Engineer: The target is an Lsr2 family protein from Corynebacterium. Which part of it does this 79-residue minibinder cover?

Target sequence: MSRREVTQFYDDLDHTPLSESEVEVIRFSVDGTTYLLDLSPANAAKFRAALDPFVSAAHIAPEPDARRVSPSVIRDWARTRGIPVAHRGKIPNVIIEAYNEANA

Starting binder: SNHLSQEEQQRRENEIIRIQAMILNRARPRVARWLAAGGGPPEGFSENDLRDIAWYRRNIEWFRSVAERYAALLAAEAQ

Computed backbone of the complex, before any changes:
């Protein structure tokens, strides 16, 4: 019997079977190696929560050409668009994210 | 001459409003999570999160103005 091929997803942490509508596929990289996880909604939430302090502390990795953008360029971009930004200190992450999206 | 037409000036102003709204829409969920957590000691919030929240709160009148202008832009586009 060649069998009916049915794609069955499983949670990769606890091996619980998942329907296609339930499974959350998370792609992530650690030290240049990319991994895939199939997770239940509950385990996906745990994964995101565990990473949240690191993600919140980190800088978003820019595309290689975006690595050449100085903070002064982002401040000037924000200022000319009426976005309030402090003259010193770290630029709020929401401003950096908007700059990167508008200038991609 | 280098003068912008009224239509070009309006397009530039609309683009600026959309960029400002993008920032509002990114900041609002962070502030909402902080308020839902009681506004107290912020377990699970990084210093970067708290910095963005503080920045939002220092500029709350600007964010309110952005929300009003963006709503007006969307209403005008729906006509």
């Amino acid at each position: 019997m060649s069998r009916r091929e049915v794609t069955q997803f499983y949670d990769d942490l606890d091996h619980t079977p998942l329907s296609e509508s339930e499974v959350e596929v998370i792609r992530f990289s650690v030290d240049g190696t990319t991994y895939l996880l199939d997770l239940s909604p509950a385990n996906a939430a745990k994964f995101r929560a565990a990473l949240d302090p690191f993600v919140s502390a980190a800088h978003i990795a820019p595309e290689p050409d975006a690595r050449r953008v100085s903070p002064s360029v982002i401040r000037d971009w924000a200022r000319t668009r009426g976005i309030p930004v402090a003259h010193r200190g770290k630029i709020p992450n929401v401003i950096i994210e908007a700059y990167n999206e508008a200038n991609a | 001459s280098n003068h912008l037409s009224q239509e070009e000036q309006q397009r530039r102003e609309n683009e600026i409003i959309r960029i400002q709204a993008m920032i509002l829409n990114r900041a609002r969920p962070r502030v909402a999570r902080w308020l839902a957590a009681g506004g107290g000691p912020p377990e699970g919030f990084s210093e970067n999160d708290l910095r963005d929240i503080a920045w939002y709160r220092r500029n709350i009148e600007w964010f309110r103005s952005v929300a009003e202008r963006y709503a007006a832009l969307l209403a005008a586009e729906a006509q």

Analyst: Two binder helices lie against a patch of helices and loops near the target's C-terminus. Every structure and binding outcome here comes from computation, not experiment. Each trial is compared with the template, the best design so far, and all edits are on the binder.

Engineer: Take R26→V + G44→M + N59→R. R26 lies against target V94 and forms salt bridges with E97 and E101, loop residue G44 has no steady contact, and N59 meets target P84. Keep or toss?

Analyst: Toss; predicted binding is far worse, with no reliable pose. Losing the salt bridges is a plausible cause, but the three edits cannot be separated.

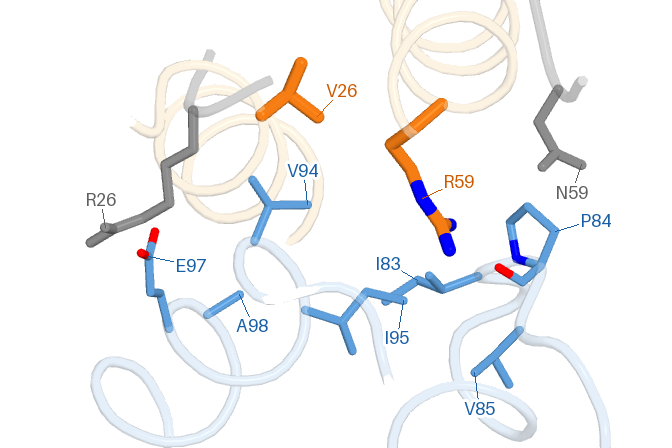
R26→V and N59→R overlaid on the template's pose near target P84, V94 and E97, with old side chains gray, new ones orange and target residues blue. Dashes in these pictures mark polar contacts in a single prediction; a bond that most other predictions lack is treated as absent in the text.

Engineer: Q20, in the first helix, hydrogen-bonds to the backbone of target R81. What happens to affinity with Q20→L?

Analyst: Predicted affinity falls sharply, and the binder's placement becomes uncertain. Leucine's side chain cannot make that hydrogen bond, which likely explains the loss.

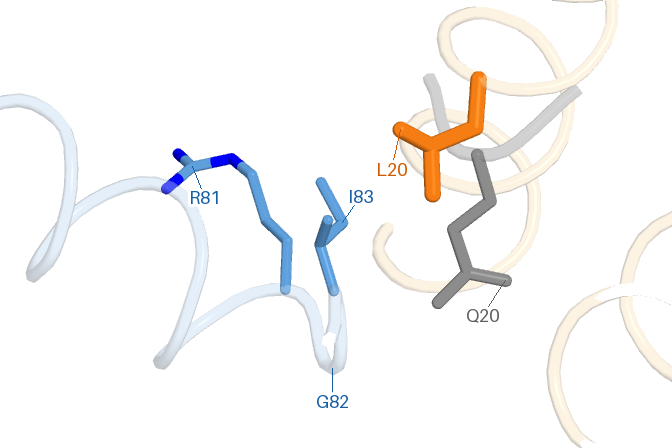
Q20→L overlaid on the template's pose beside target R81, G82 and I83.

Engineer: With Q20→V at that same backbone contact, would the binder hold on more firmly?

Analyst: No, far less firmly in the prediction, again without a dependable pose. Two differently sized hydrophobic residues both fail, suggesting that glutamine's polar amide is what matters.

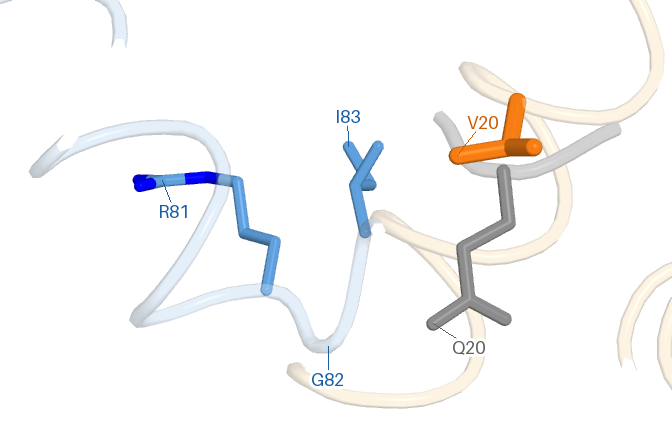
Q20→V overlaid on the template's pose beside target R81, G82 and I83.

Engineer: M22 rests against target A98 and E101, while R58, in the second helix, has no steady contact. Would you expect M22→S + R58→Q to loosen the hold?

Analyst: No, the modelled hold tightens, and both edits enter the template. S22 only grazes target A98, and binder D52 loses its contact with target P92, so the contacts do not explain the gain.

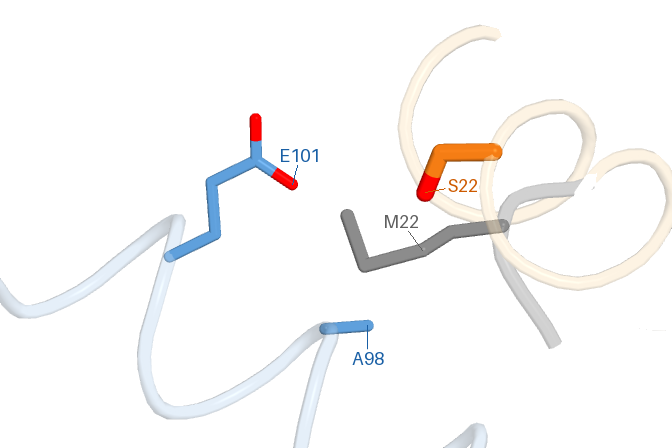
M22→S beside target A98 and E101.

Engineer: I23 nestles against target I83 and A98. I23→V: keep or toss?

Analyst: Either; predicted binding is about the same, so the template keeps I23. Valine lightly brushes target I83, V94, I95 and A98. This hydrophobic patch apparently tolerates one carbon fewer.

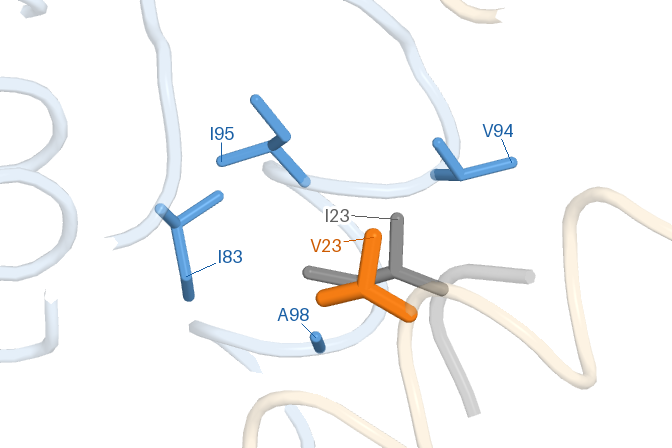
I23→V among target I83, V94, I95 and A98.

Engineer: What happens to affinity with G44→D, at the loop position with no steady target contact?

Analyst: Computed affinity rises, and D44 joins the template. It has no steady contact either, though binder R51 now meets target P92 and binder R30 loses its salt bridge to target E97. Aspartate might restrain the loop or alter longer-range electrostatics, but the cause is unclear.

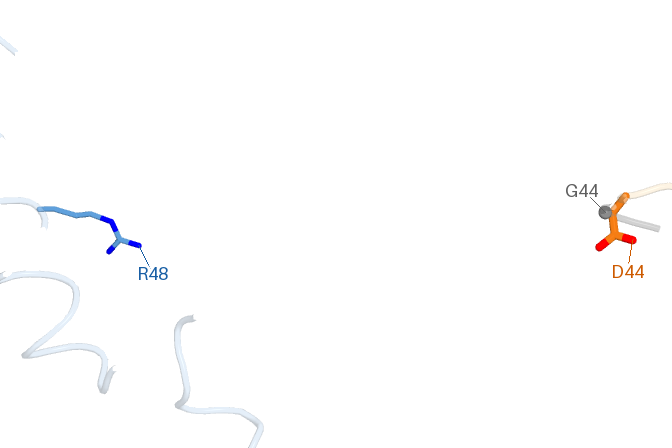
G44→D with target R48.

Engineer: R26 bridges to target E97 and E101, while R51 touches target P92 and the like-charged K90. Would R26→G + R51→Y hold on more firmly?

Analyst: No, the predicted hold is far weaker. Y51 keeps both contacts and hydrogen-bonds to the backbone of target K90, and binder N48 also bonds to that lysine. But G26 makes no steady contact, binder D52 trades target V94 for P92, and binder W55 loses target I83. Removing the salt bridges and putting glycine in a helix probably outweigh the gains.

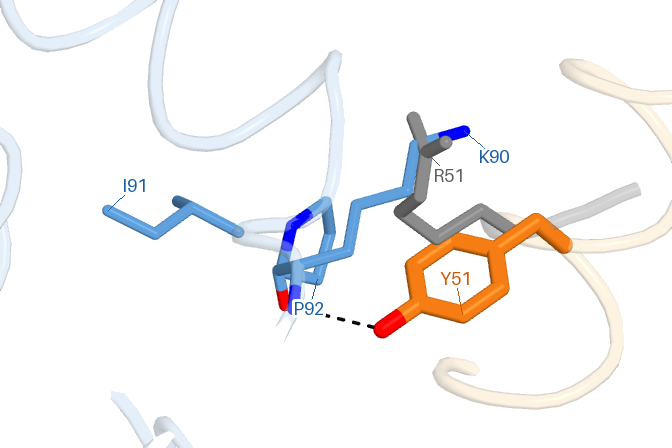
R51→Y beside target K90, I91 and P92.

Engineer: Would R51→H + W62→I loosen the hold? R51 sits against target K90 and P92, and W62 covers target I83 and P84 while hydrogen-bonding to the backbone of G82.

Analyst: Yes, the modelled hold loosens greatly. H51 keeps its neighbours without the charge repulsion, binder N48 bonds to target K90, and binder D52 regains target P92. I62, however, reaches only target P84. Losing tryptophan's broad ring and hydrogen bond is the likelier cause, though neither edit is isolated.

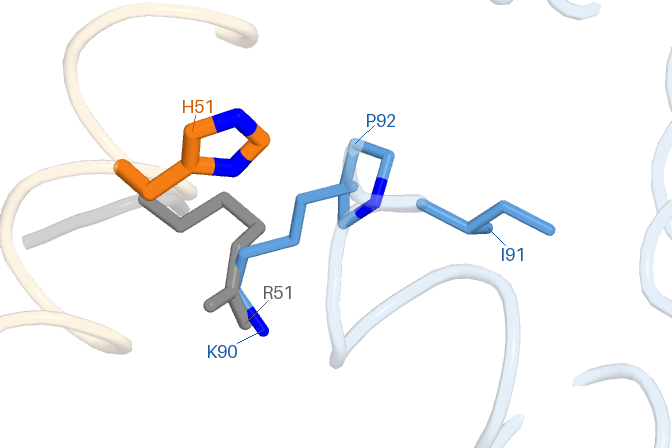
R51→H beside target K90, I91 and P92.

Engineer: Consider Q20→E + A27→V + W55→Y. Q20 bonds to target R81, and A27 grazes target V94. W55 contacts target I83, P84, P92, V94 and I95, with a hydrogen bond to the P84 backbone. Keep or toss?

Analyst: Toss; predicted binding worsens greatly, and no clear pose emerges. Charged glutamate cannot donate a hydrogen bond as glutamine does, which fits the other losses at position 20, but the accompanying edits could contribute.

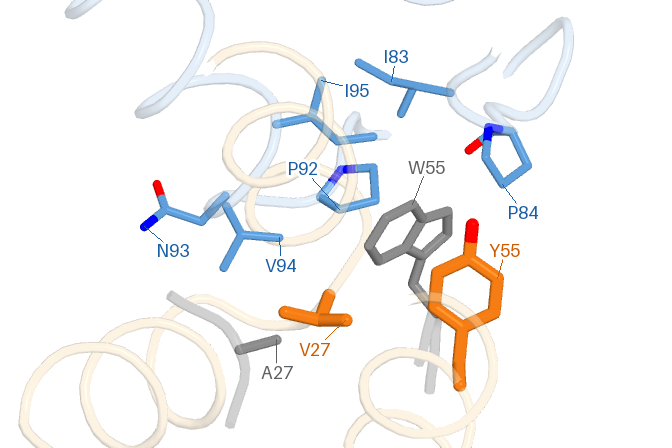
W55→Y and A27→V overlaid on the template's pose near target I83, P84, P92, V94 and I95.

Engineer: What happens to affinity with W55→Y alone, on that same hydrophobic patch?

Analyst: Predicted affinity rises, and Y55 enters the template. Tyrosine gives up target I83 but keeps the other contacts and the backbone bond to P84. Its smaller ring may fit more comfortably. The previous trial's loss therefore probably involves Q20→E, A27→V or both.

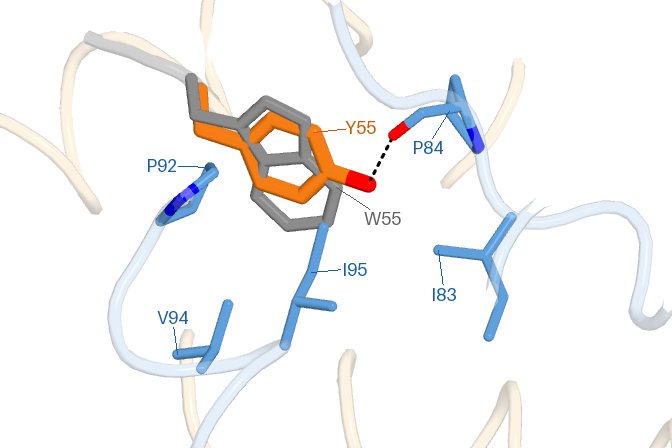
W55→Y among target I83, P84, P92, V94 and I95, with the old binder overlaid on the new pose.

Engineer: S22 just brushes target A98. Would S22→M make the binder hold on more firmly?

Analyst: No, it is predicted to hold about as firmly, so S22 stays. Methionine reaches target E101, but that contact seems to add little. This hints that R58→Q mattered in the earlier pair, although the template has since changed.

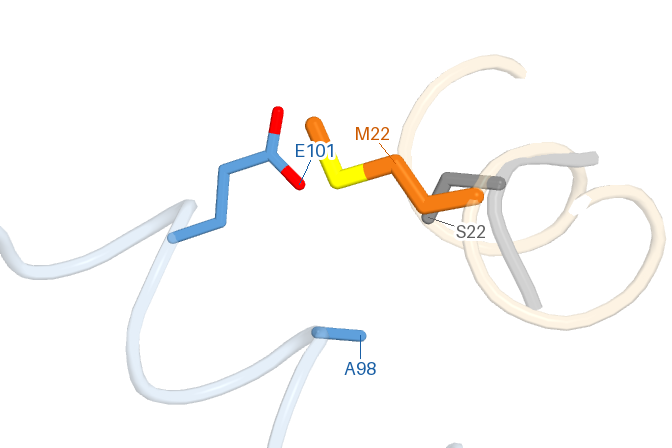
S22→M beside target A98 and E101.

Engineer: Would you expect R33→M + E47→G + D52→N to loosen the hold? R33 and E47 have no steady contacts, whereas D52 lies against target N93 and V94 and hydrogen-bonds to both backbones.

Analyst: Yes, the computed hold loosens. The pose shifts, N52 keeps the backbone bond to target N93 but not V94, and binder R51 leaves target P92. Aspartate may accept backbone hydrogen bonds better, though glycine at 47 could also destabilize the second helix.

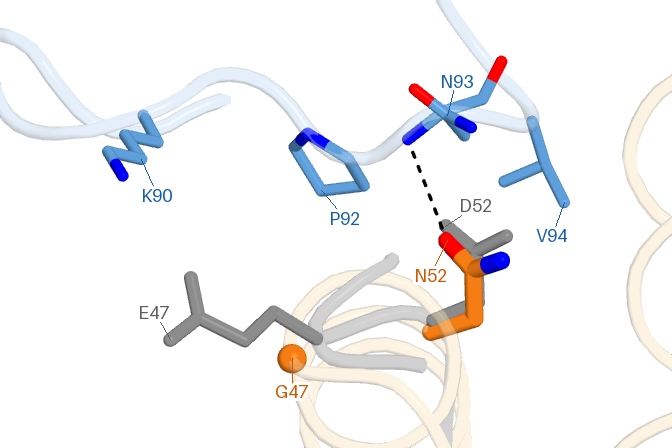
D52→N and E47→G with target K90, P92, N93 and V94.

Engineer: R12, in the first helix, skims target T80. R12→K: keep or toss?

Analyst: Either; predicted binding is essentially unaffected, and R12 stays. Lysine keeps the charge but makes no steady contact, suggesting that this light touch matters little.

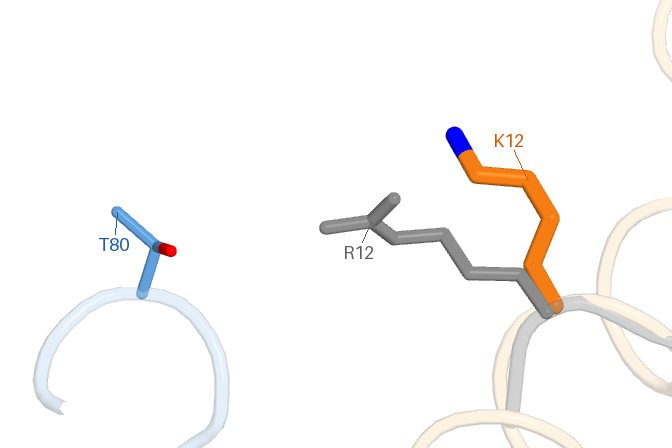
R12→K near target T80.

Engineer: What happens to affinity with E47→D + D52→H + W62→S? E47 has no steady partner, D52 bonds to target N93 and V94, and W62 spans target G82, I83 and P84.

Analyst: Expected affinity drops steeply, and the binder cannot be placed reliably. Histidine lacks aspartate's negative charge and serine lacks tryptophan's bulk, so two anchors are probably disrupted together.

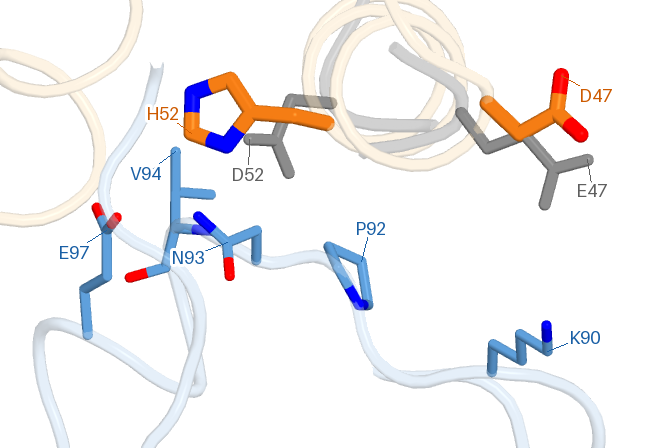
D52→H and E47→D overlaid on the template's pose near target K90, P92, N93, V94 and E97.

Engineer: S22 grazes target A98, I23 now sits against target I83, V94, I95 and A98, and R30 skims target N93, V94 and E97. Would S22→M + I23→V + R30→K hold on more firmly?

Analyst: Yes, more firmly in the prediction, and all three enter the template. M22 lies along target A98, E101 and A102, V23 meets target I83 and V94, and K30 has no steady contact. The first two edits are each neutral alone on earlier templates, so the gain may come from K30 or from the combination.

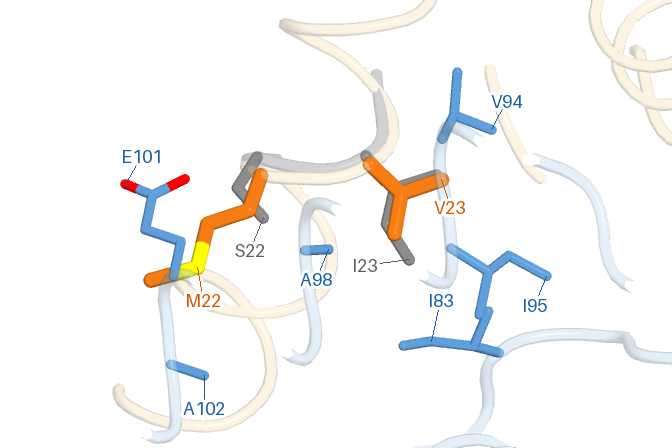
I23→V and S22→M near target I83, V94, A98, E101 and A102, with the old binder overlaid on the new pose.

Engineer: R26 rests on target V94 and E97, with salt bridges to E97 and E101. Would R26→K loosen the hold?

Analyst: No, the modelled hold is about unchanged, and R26 stays. Lysine still rests on target V94 and E97 but bridges only to E101. A long, positive side chain appears to be enough.

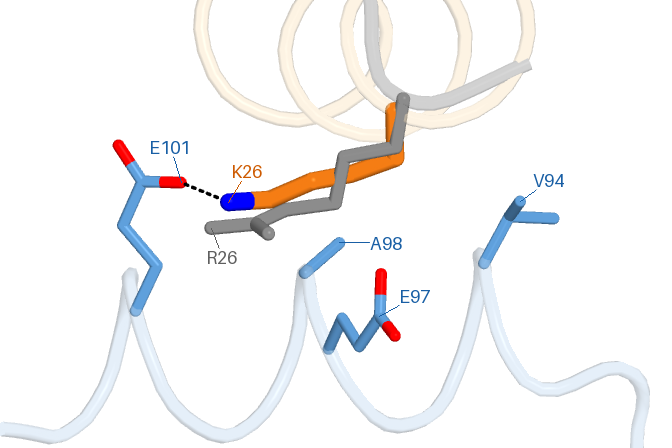
R26→K beside target V94, E97, A98 and E101.

Engineer: N48, in the second helix, leans on target N93. N48→D: keep or toss?

Analyst: Either; predicted binding is much the same, so N48 stays. Aspartate keeps the contact and adds a hydrogen bond to target N93, perhaps offset by the cost of shedding water from a charged group.

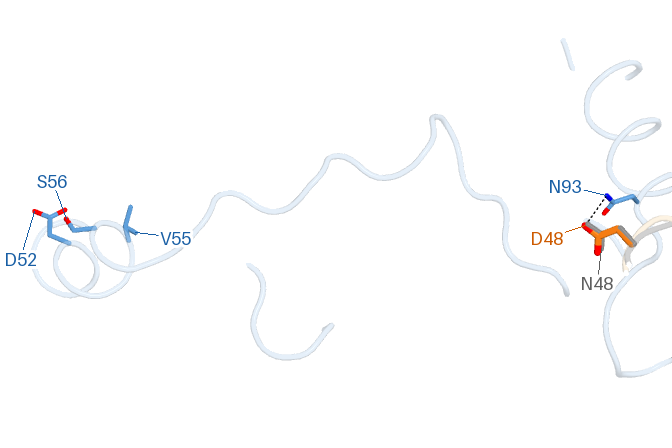
N48→D with target residues D52, V55, S56 and N93.

Engineer: Which design comes out best overall?

Analyst: The current template, which is predicted to bind far better than the start. It carries I23→V + R30→K + G44→D + W55→Y + R58→Q, with position 22 back at methionine.

Final binder: SNHLSQEEQQRRENEIIRIQAMVLNRARPKVARWLAAGGGPPEDFSENDLRDIAYYRQNIEWFRSVAERYAALLAAEAQ

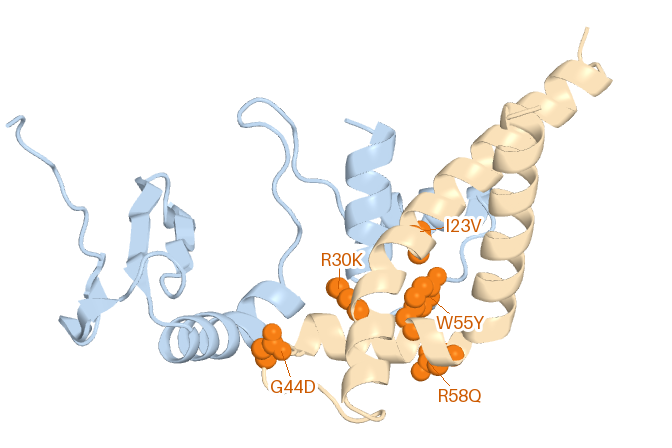
The whole final complex, with the target pale blue, the binder pale orange and side chains that differ from the start as orange spheres.

Engineer: So what does this target want from a binder?

Analyst: The predictions favor covering the hydrophobic patch of target I83, P84, P92, V94 and I95 while hydrogen-bonding to the nearby backbone. On the binder's first helix, that means glutamine at 20 for target R81, valine or isoleucine at 23, and arginine or lysine at 26 facing target E97 and E101. Binder I16 and I19 also rest on target R81, though no trial varies them.

On the second helix, they favor tyrosine over tryptophan at 55. They also point to aspartate at 52 for target N93 and V94, and tryptophan at 62 for target G82 through P84, although that evidence comes from combined edits. In the binder's loop, aspartate at 44 does better than glycine, while positions 12, 22 and 48 tolerate the alternatives tried.

The predictions argue against hydrophobic residues at 20 and, less directly, against short uncharged residues at 26, losing the carboxylate at 52 or shrinking the side chain at 62. Extra contacts elsewhere do not appear to make up for losing these anchors.